# Reshaping a nanobody against a HEAT repeat protein

The starting design is a 115-residue nanobody that lays its three CDR loops and part of its framework against a helical surface of its target, a HEAT repeat protein from Catenibacillus scindens.

Target sequence: MSKLDKVQKVVHKGKVHELVKLTQDKEEEIRMAAVSGLGEVGGDDGFNALIALLESEDEEIKIAAVKALAIVNNDHAETHLRYLMEHDSNPKIQEAIRKSLSILSKSSH

Starting nanobody: QVQLQESGGGLVQAGGSLRLSCAASGSLEDFYALTWYRQAPGKQREWVATMMRNGNTIYASSVEGRFTLSRDNAKNTVYLQMNSLKPEDTAVYYCNLFLKAELYWGQGTQVTVSS

Folding the sequences together gives this model.
């Protein structure tokens, strides 16, 4: 069983705390899968982990968290994304936020 | 391993104020986010406010302008100052902490606002 397969099993079991630890894995592919998995599992813990990861110094983690906030079922995801848009001038982050906000606006209607 | 303890809840008349505390058993220097939630009887838990690592704060629209987050690093404590309280603010208030790739929840403190 691959390490990615293990991540997906953790997602299916809803083990948010395990996913949070995997966001710090040494392998980038595992980190990105774990962040995406937080969005899939959701709940208060998944959401709280994702908003915390918006403060990551790792650009790729931050982008992955922005993307995952578009799929987490939490009414406040947009509020945090708009806050980040106002306070992070990085063009890559700005573009990721714009895409996620577009997804969220379509879901509200 | 960190433990969180909420305190400062109680009974207050509408229009009154309370200050809730979320005290951590360890240093808060490395936290990424501290979040307050509340849950009224029979309702889903509702997000209230978040303090980010850099000290920036974000509030739910229902409490913005009335509630203020602050922190005291020497006491490893984050505070929620709640002003102009309404009966609709009645709930158990919980703090959640994201620290060192772990999530911690407190046990909650009851806030009751009488009309």
């Amino acid at each position: 069983m691959s390490k990615l397969d293990k991540v997906q099993k953790v997602v299916h079991k809803g083990k948010v705390h395990e996913l949070v630890k995997l966001t710090q894995d040494k392998e980038e592919e595992i980190r990105m899968a774990a962040v995406s998995g937080l969005g899939e599992v959701g709940g208060d813990d998944g959401f709280n982990a994702l908003i915390a990861l918006l403060e990551s110094e790792d650009e790729e983690i931050k982008i992955a968290a922005v993307k995952a906030l578009a799929i987490v079922n939490n009414d406040h995801a947009e509020t945090h994304l708009r806050y980040l848009m106002e306070h992070d001038s990085n063009p890559k982050i700005q573009e990721a936020i714009r895409k996620s906000l577009s997804i969220l606006s379509k879901s509200s209607h | 391993q960190v433990q969180l303890q909420e305190s400062g809840g109680g009974l207050v008349q509408a229009g009154g104020s309370l200050r809730l505390s979320c005290a951590a058993s360890g240093s808060l220097e490395d936290f990424y986010a501290l979040t307050w939630y509340r849950q009224a009887p029979g309702k889903q838990r509702e997000w209230v406010a978040t303090m980010m690592r850099n000290g920036n704060t974000i509030y739910a629209s229902s409490v913005e302008g009335r509630f203020t987050l602050s922190r005291d690093n020497a006491k490893n404590t984050v505070y929620l100052q709640m002003n102009s309280l309404k009966p609709e603010d009645t709930a158990v208030y919980y703090c959640n902490l994201f620290l060192k790739a772990e999530l911690y929840w407190g046990q909650g403190t009851q806030v009751t606002v009488s009309s």

Numbering is sequential along each chain and follows no antibody scheme. The nanobody's framework meets a polar patch: Arg45 forms a salt bridge with target Asp44, Trp105 hydrogen-bonds to target Asp45, and Tyr37 joins Asn96 of CDR3 in hydrogen-bonding to target Asn48. Framework Trp47 lies against target His76, Thr79 and His80. CDR1 rests on target Ala52, CDR2 covers target Glu55, His80 and Tyr83, and CDR3 extends to target Val20 and Lys21.

All structures here, and all verdicts on whether binding improves, worsens or holds, are computed rather than measured.

## Step 1: Ala101Leu

Ala101Leu, in CDR3, comes out far behind the starting design in the prediction. The alanine only grazes target Val20, Lys21 and Gln24, and the leucine variant cannot be placed reliably on the target. This edge may lack room for a larger side chain.

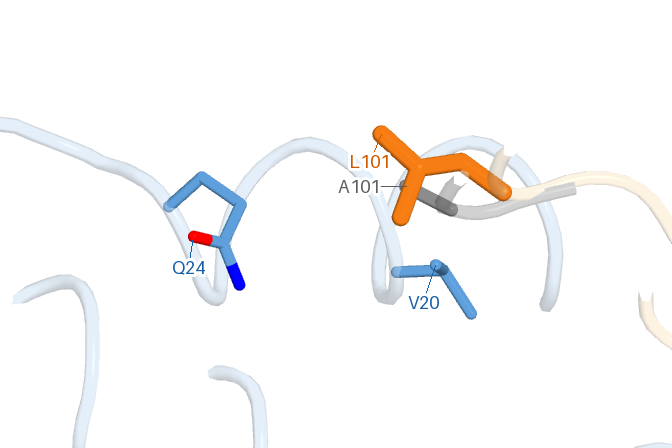
Ala101Leu beside target Val20 and Gln24, with the old side chain gray, the new one orange and target residues blue. Only one of the repeated predictions is pictured each time, with dashes for its possible hydrogen bonds; some don't hold up in repeat predictions, and the text doesn't count them.

## Step 2: Arg53Ile/Asn56Asp/Leu103Phe

Predicted affinity decreases sharply with Arg53Ile/Asn56Asp/Leu103Phe. In CDR2, the original Arg53 hydrogen-bonds to the backbone of target Glu55, and Asn56 to target Tyr83, while Leu103 in CDR3 rests on target Val20 and Asp45. No dependable complex emerges to show which disturbance matters.

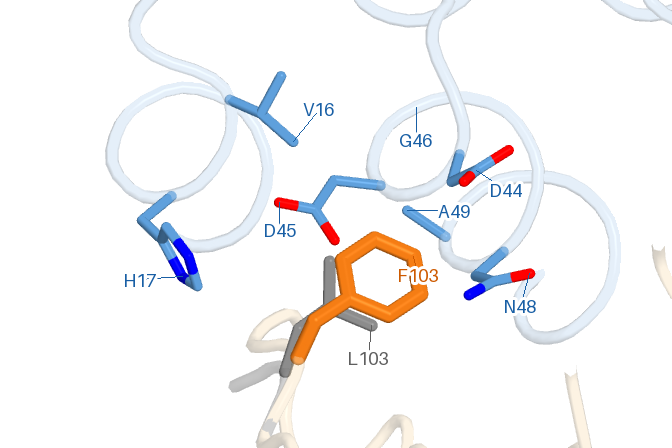
Leu103Phe, overlaid on the earlier pose, near target His17, Asp45 and Asn48.

## Step 3: Thr50Ile/Ile58Tyr

The CDR2 pair Thr50Ile/Ile58Tyr is predicted to destabilize the complex severely. Thr50 brushes target Ile51 and His80, and Ile58 lies against target His80 and Tyr83. Enlarging both could crowd the histidine, although the variant's placement is too uncertain to tell.

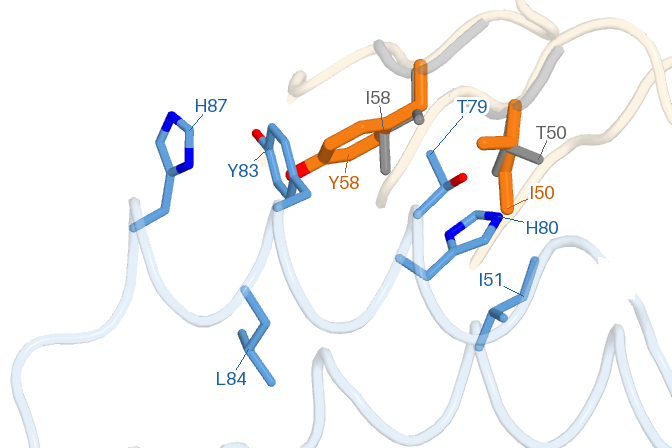
Thr50Ile/Ile58Tyr, overlaid on the earlier pose, near target Ile51, His80 and Tyr83.

## Step 4: Tyr32Leu/Thr50Pro/Leu103Tyr

Tyr32Leu/Thr50Pro/Leu103Tyr is expected to reduce affinity greatly, and yields no convincing binding mode. CDR1 gives up the ring that covers target Ala52, and a bulkier residue replaces the leucine beside target Val20 and Asp45. Proline, lacking a backbone NH, may also disturb the strand entering CDR2.

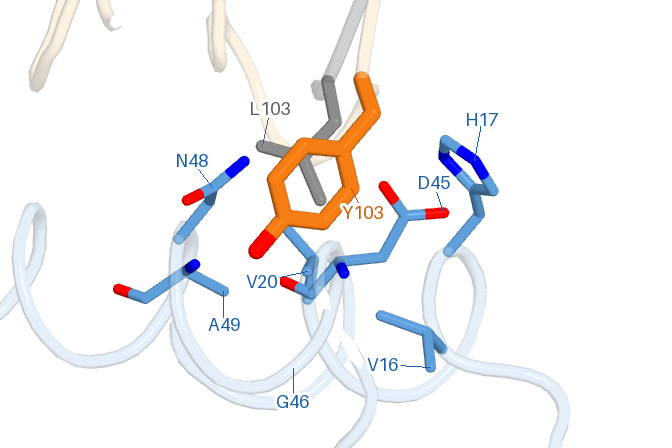
Leu103Tyr, overlaid on the earlier pose, near target Val20, Asp45 and Asn48.

## Step 5: Tyr32Trp/Asn54Leu/Phe98Trp

With Tyr32Trp/Asn54Leu/Phe98Trp, predicted affinity decreases steeply. The nanobody's Tyr32 and Phe98 converge on target Ala52, while its Asn54 just reaches target Glu55. Two tryptophans may be too much around one alanine, but there is no trustworthy structure to check.

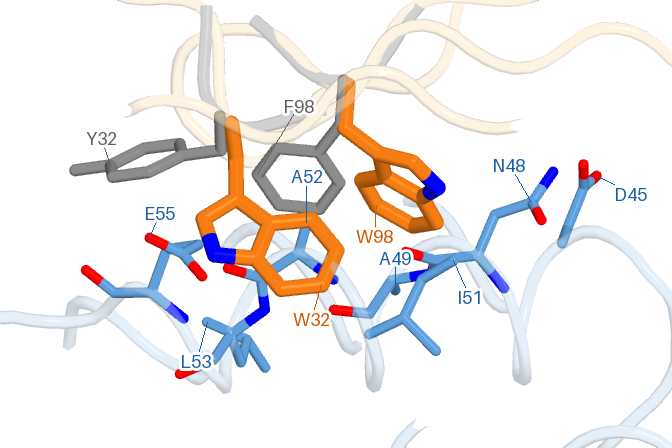
Tyr32Trp and Phe98Trp, overlaid on the earlier pose, around target Ala49, Ala52 and Leu53.

## Step 6: Ile58Val/Leu103Phe

Ile58Val/Leu103Phe falls far behind in the prediction, with no settled placement. It trims the side chain facing target His80 and Tyr83 and enlarges the one facing target Val20 and Asp45. Every variant so far with a ring at nanobody position 103 fares badly, suggesting limited space, though none changes that position alone.

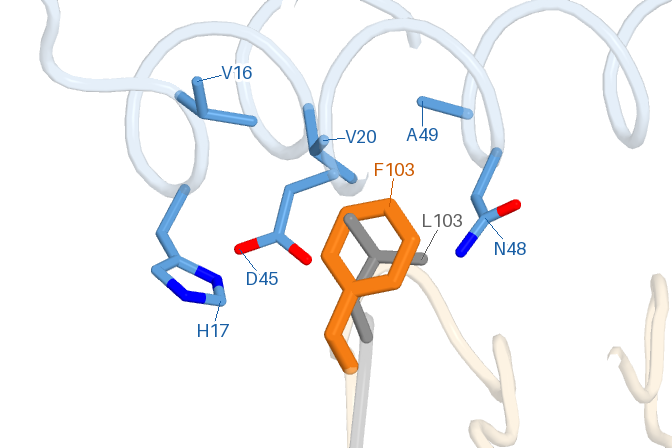
Leu103Phe among target His17, Val20 and Asp45.

## Step 7: Thr50Gln/Arg53His

Thr50Gln/Arg53His is predicted to diminish binding greatly. Glutamine brings a longer polar chain toward target Ile51 and His80, and histidine replaces the arginine that bonds to the backbone of target Glu55. The modelled complex is unreliable, leaving the cause open.

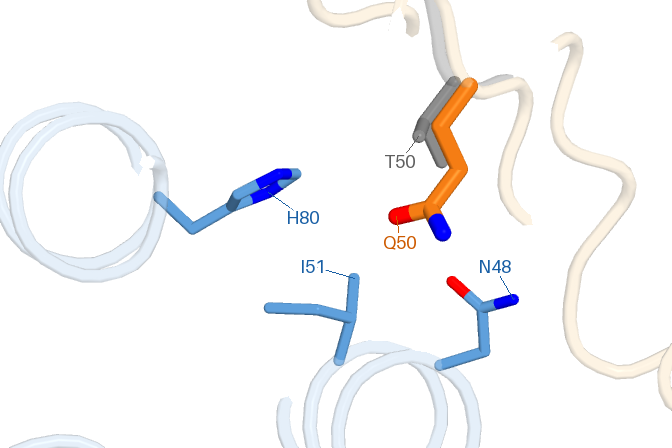
Thr50Gln near target Asn48, Ile51 and His80.

## Step 8: Ala33Val/Thr50Tyr/Asn56Trp

A large decrease in predicted affinity follows Ala33Val/Thr50Tyr/Asn56Trp. The original residues are compact and face target Ala52, His80 and Tyr83, respectively. Their combined growth may hold the surfaces apart, which would fit the absence of a credible docked arrangement.

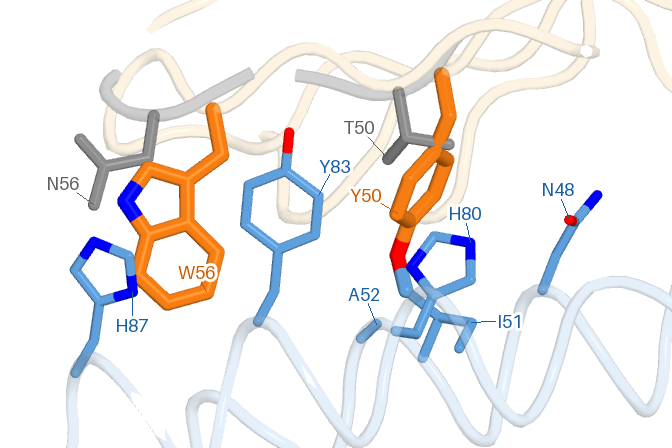
Thr50Tyr and Asn56Trp near target Ile51, His80 and Tyr83.

## Step 9: Thr57Val/Phe98Ile

Thr57Val/Phe98Ile is expected to reduce affinity sharply, so the starting nanobody remains the working design. Thr57 hardly meets target Tyr83, whereas Phe98 spreads across target Val20, Ala49 and Ala52. Isoleucine may cover that nonpolar patch less well than a flat ring, though the variant's orientation is unresolved.

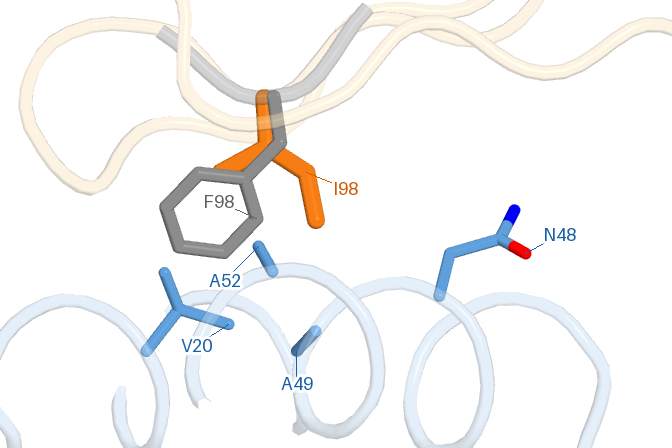
Phe98Ile facing target Val20, Ala49 and Ala52.

## Step 10: Met52Tyr

Met52Tyr, in CDR2, is predicted to boost binding greatly and becomes the working design. Methionine leans on target Glu55. Tyrosine keeps that contact, adds packing against target Tyr83 and hydrogen-bonds to target His80, so the gain plausibly comes from one rigid side chain bridging two helices. Nanobody Arg53 meanwhile trades its hydrogen bond with target Glu55 for packing.

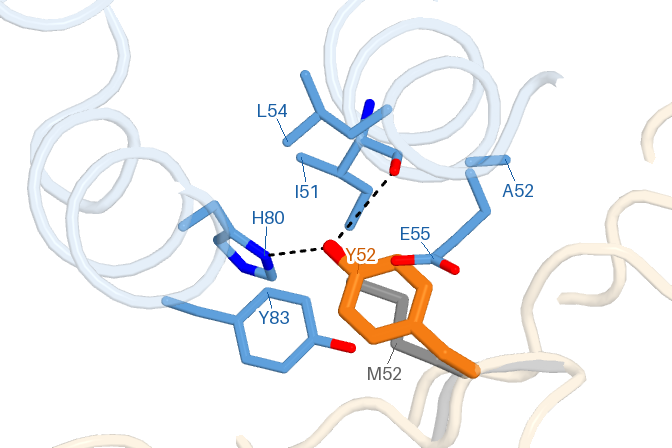
Met52Tyr among target Glu55, His80 and Tyr83.

## Step 11: Tyr52Phe/Asn56Asp/Phe98Tyr

Against the new working design, Tyr52Phe/Asn56Asp/Phe98Tyr comes out far behind in the prediction. It removes the hydroxyl available to target His80, puts a charge beside target Tyr83 and adds a hydroxyl to the ring over target Ala49 and Ala52. The variant has no well-defined placement, and these effects cannot be separated.

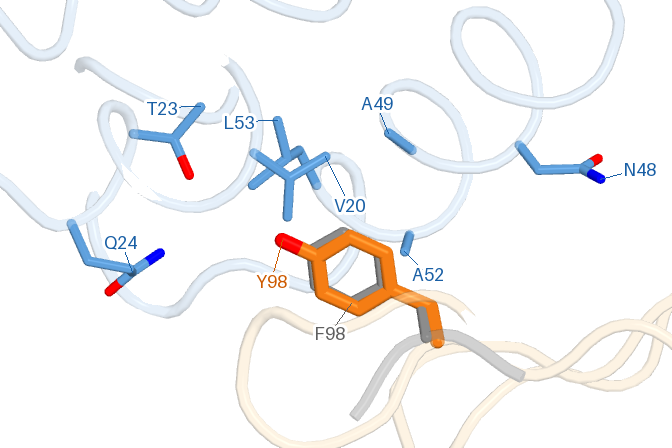
Phe98Tyr near target Val20, Ala49, Ala52 and Leu53.

## Step 12: Tyr32Ser/Tyr52Arg/Ala101Gly

Tyr32Ser/Tyr52Arg/Ala101Gly is predicted to destabilize the complex strongly. Arg52 gains a salt bridge with target Glu55 but abandons target His80 and Tyr83. Ser32 keeps target Ala52 while losing target Leu53, and Gly101 lets go of target Gln24. The new charge pair apparently cannot repay so much lost packing.

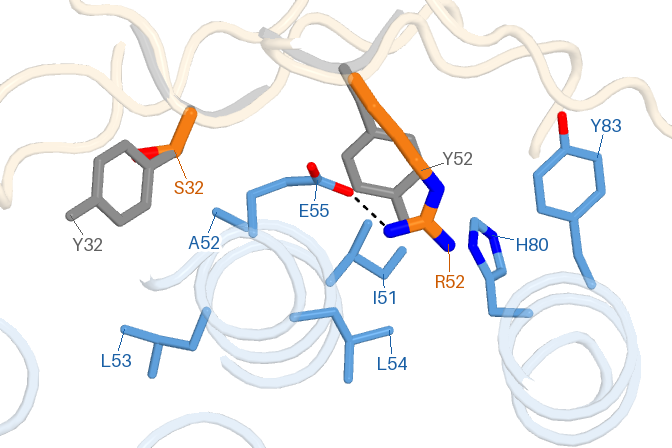
Tyr52Arg and Tyr32Ser near target Ala52, Leu53, Glu55 and His80.

## Step 13: Leu103Gln

Predicted affinity decreases with Leu103Gln. In the working design, leucine fits against target Val20, Asp45 and Asn48. Glutamine instead hydrogen-bonds to target Asn48 and the backbone of target Asp45, and some CDR2 packing slips. An amide must shed water to form such bonds, which may make leucine's nonpolar contact the better bargain.

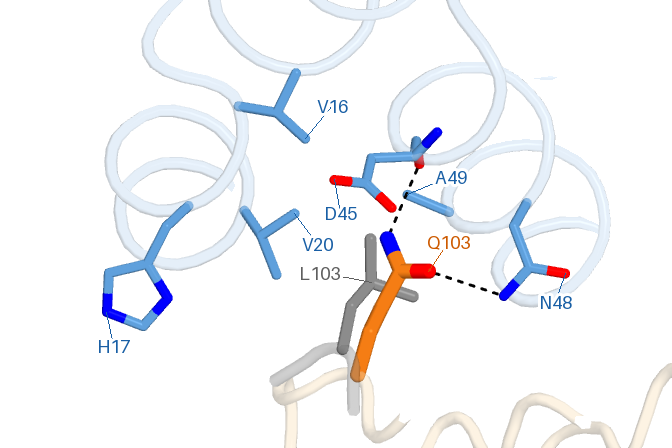
Leu103Gln beside target Val20, Asp45 and Asn48.

## Step 14: Glu102Leu

Glu102Leu, in CDR3, is expected to reduce affinity greatly. Leucine still touches target Lys21 but cannot form glutamate's salt bridge with it. A new bridge from nanobody Arg53 to target Glu57 does not rescue the variant. The lost charge pair is the likeliest cause, though CDR2 also sheds some packing.

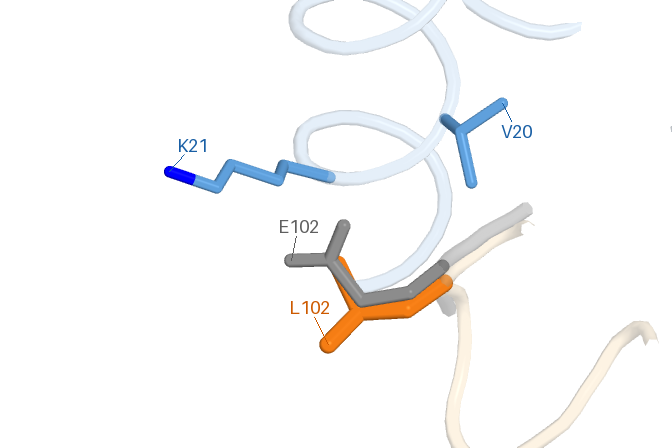
Glu102Leu beside target Val20 and Lys21.

## Step 15: Tyr52Leu/Ile58Tyr/Ala101Glu

Tyr52Leu/Ile58Tyr/Ala101Glu is predicted to diminish binding severely. Leucine cannot reproduce the tyrosine's hydrogen bond to target His80, position 58 grows beside target Tyr83, and a charged residue replaces the alanine against target Gln24. Any of these could contribute, and the model offers no firm arrangement to inspect.

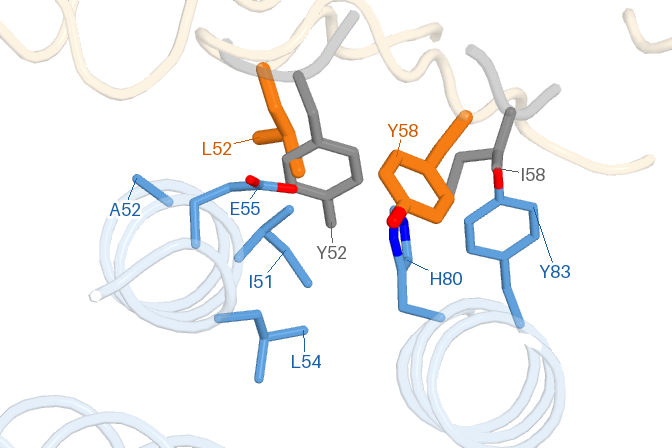
Tyr52Leu and Ile58Tyr near target Glu55, His80 and Tyr83.

## Step 16: Arg53Asn/Ile58Val

Predicted affinity increases with Arg53Asn/Ile58Val, and both replacements join Tyr52 in the working design. Asn53 makes no persistent contact where arginine met target Glu55, and Val58 keeps target Tyr83 but leaves target His80. Elsewhere, nanobody Tyr32 gains a hydrogen bond to target Gln24, Trp47 reaches target Phe47, and Tyr52 picks up target Ala52 while losing its bond to target His80. The interface may be resettling, but these mixed changes do not clearly explain the gain.

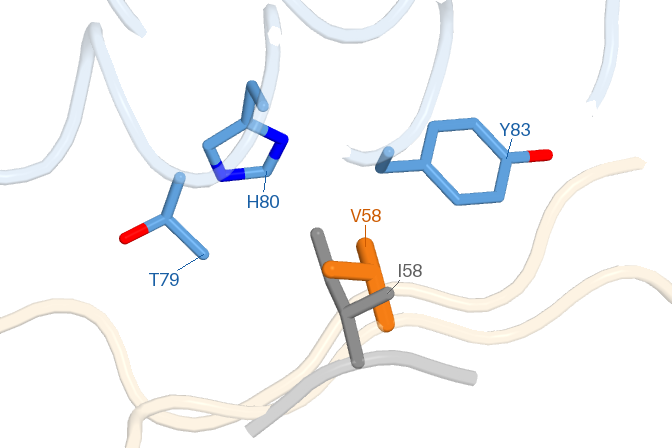
Ile58Val beside target Thr79, His80 and Tyr83.

## Step 17: Ala33Leu/Asn56Gly/Phe98Tyr

Ala33Leu/Asn56Gly/Phe98Tyr comes out ahead in the prediction, and all three replacements carry forward. Leu33 reaches target Ile51 as well as Ala52, and nearby nanobody Phe31 settles onto target Ala52 and Glu55. Gly56 surrenders the hydrogen bond to target Tyr83, while Tyr98 keeps target Ala49 and Ala52 but loses target Val20 and Leu53. Fuller nonpolar packing by CDR1 may outweigh the losses, although no replacement is isolated.

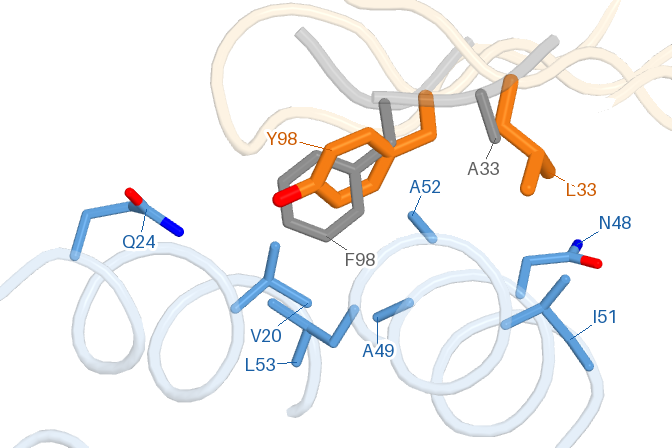
Ala33Leu and Phe98Tyr over target Ala49, Ile51 and Ala52.

## Step 18: Thr35Ser/Tyr98Glu

Thr35Ser/Tyr98Glu is predicted to destabilize the complex greatly and is not kept. Either residue at nanobody position 35 only skims target Asn48. Glu98 retains target Ala52 but loses target Ala49, and nanobody Phe31 loses its packing too. A carboxylate on this nonpolar patch is a plausible liability, though the serine may contribute.

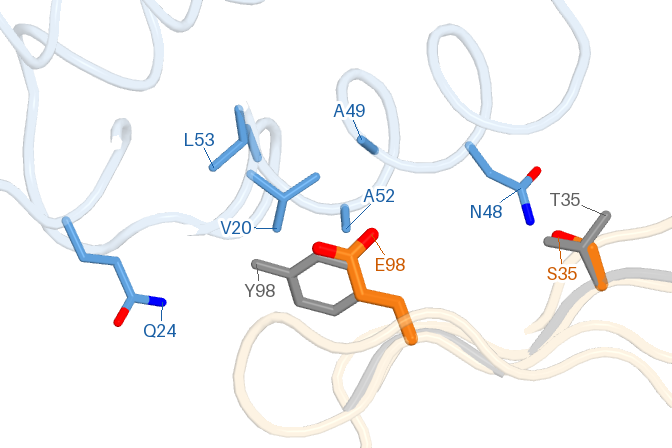
Thr35Ser/Tyr98Glu near target Asn48, Ala49 and Ala52.

## Ala33Leu/Met52Tyr/Arg53Asn/Asn56Gly/Ile58Val/Phe98Tyr

The best design overall is the one from step 17, far ahead of the start in predicted affinity.

Final nanobody: QVQLQESGGGLVQAGGSLRLSCAASGSLEDFYLLTWYRQAPGKQREWVATMYNNGGTVYASSVEGRFTLSRDNAKNTVYLQMNSLKPEDTAVYYCNLYLKAELYWGQGTQVTVSS

Its confidently modelled interface preserves the original framework contacts. Tyr52 again hydrogen-bonds to target His80, Val58 meets both target His80 and Tyr83, and Asn53 and Asn54 make backbone hydrogen bonds with target Glu55.

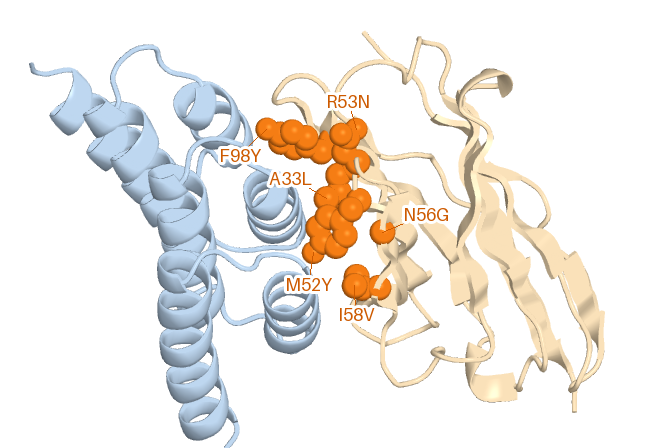
The final complex, with the target pale blue, the nanobody pale orange and side chains that differ from the start as orange spheres.

## What this target wants from a binder

The predictions most clearly favor three nanobody residues, each tested by a lone replacement: tyrosine at 52 to span target Glu55, His80 and Tyr83, glutamate at 102 to pair with target Lys21, and leucine at 103 to pack beside target Asp45. Nanobody Tyr37, Arg45, Asn96 and Trp105 supply polar partners for target Asp44, Asp45 and Asn48, and Trp47 covers target His80, though none of these is varied.

Around target Ala49, Ile51 and Ala52, the predictions favor nonpolar cover, with leucine at nanobody position 33 and phenylalanine or tyrosine at 98. Near target His80 and Tyr83, they favor compact residues at nanobody positions 50, 56 and 58. These preferences rest on combined replacements and are less certain.

The predictions argue against leucine at nanobody position 101, losing the charge at 102 and glutamine at 103, and more tentatively against rings at 58 or 103 and an acid at 98. New hydrogen bonds or salt bridges bring no predicted benefit in the variants that give up close packing at positions 52 or 103 to make them.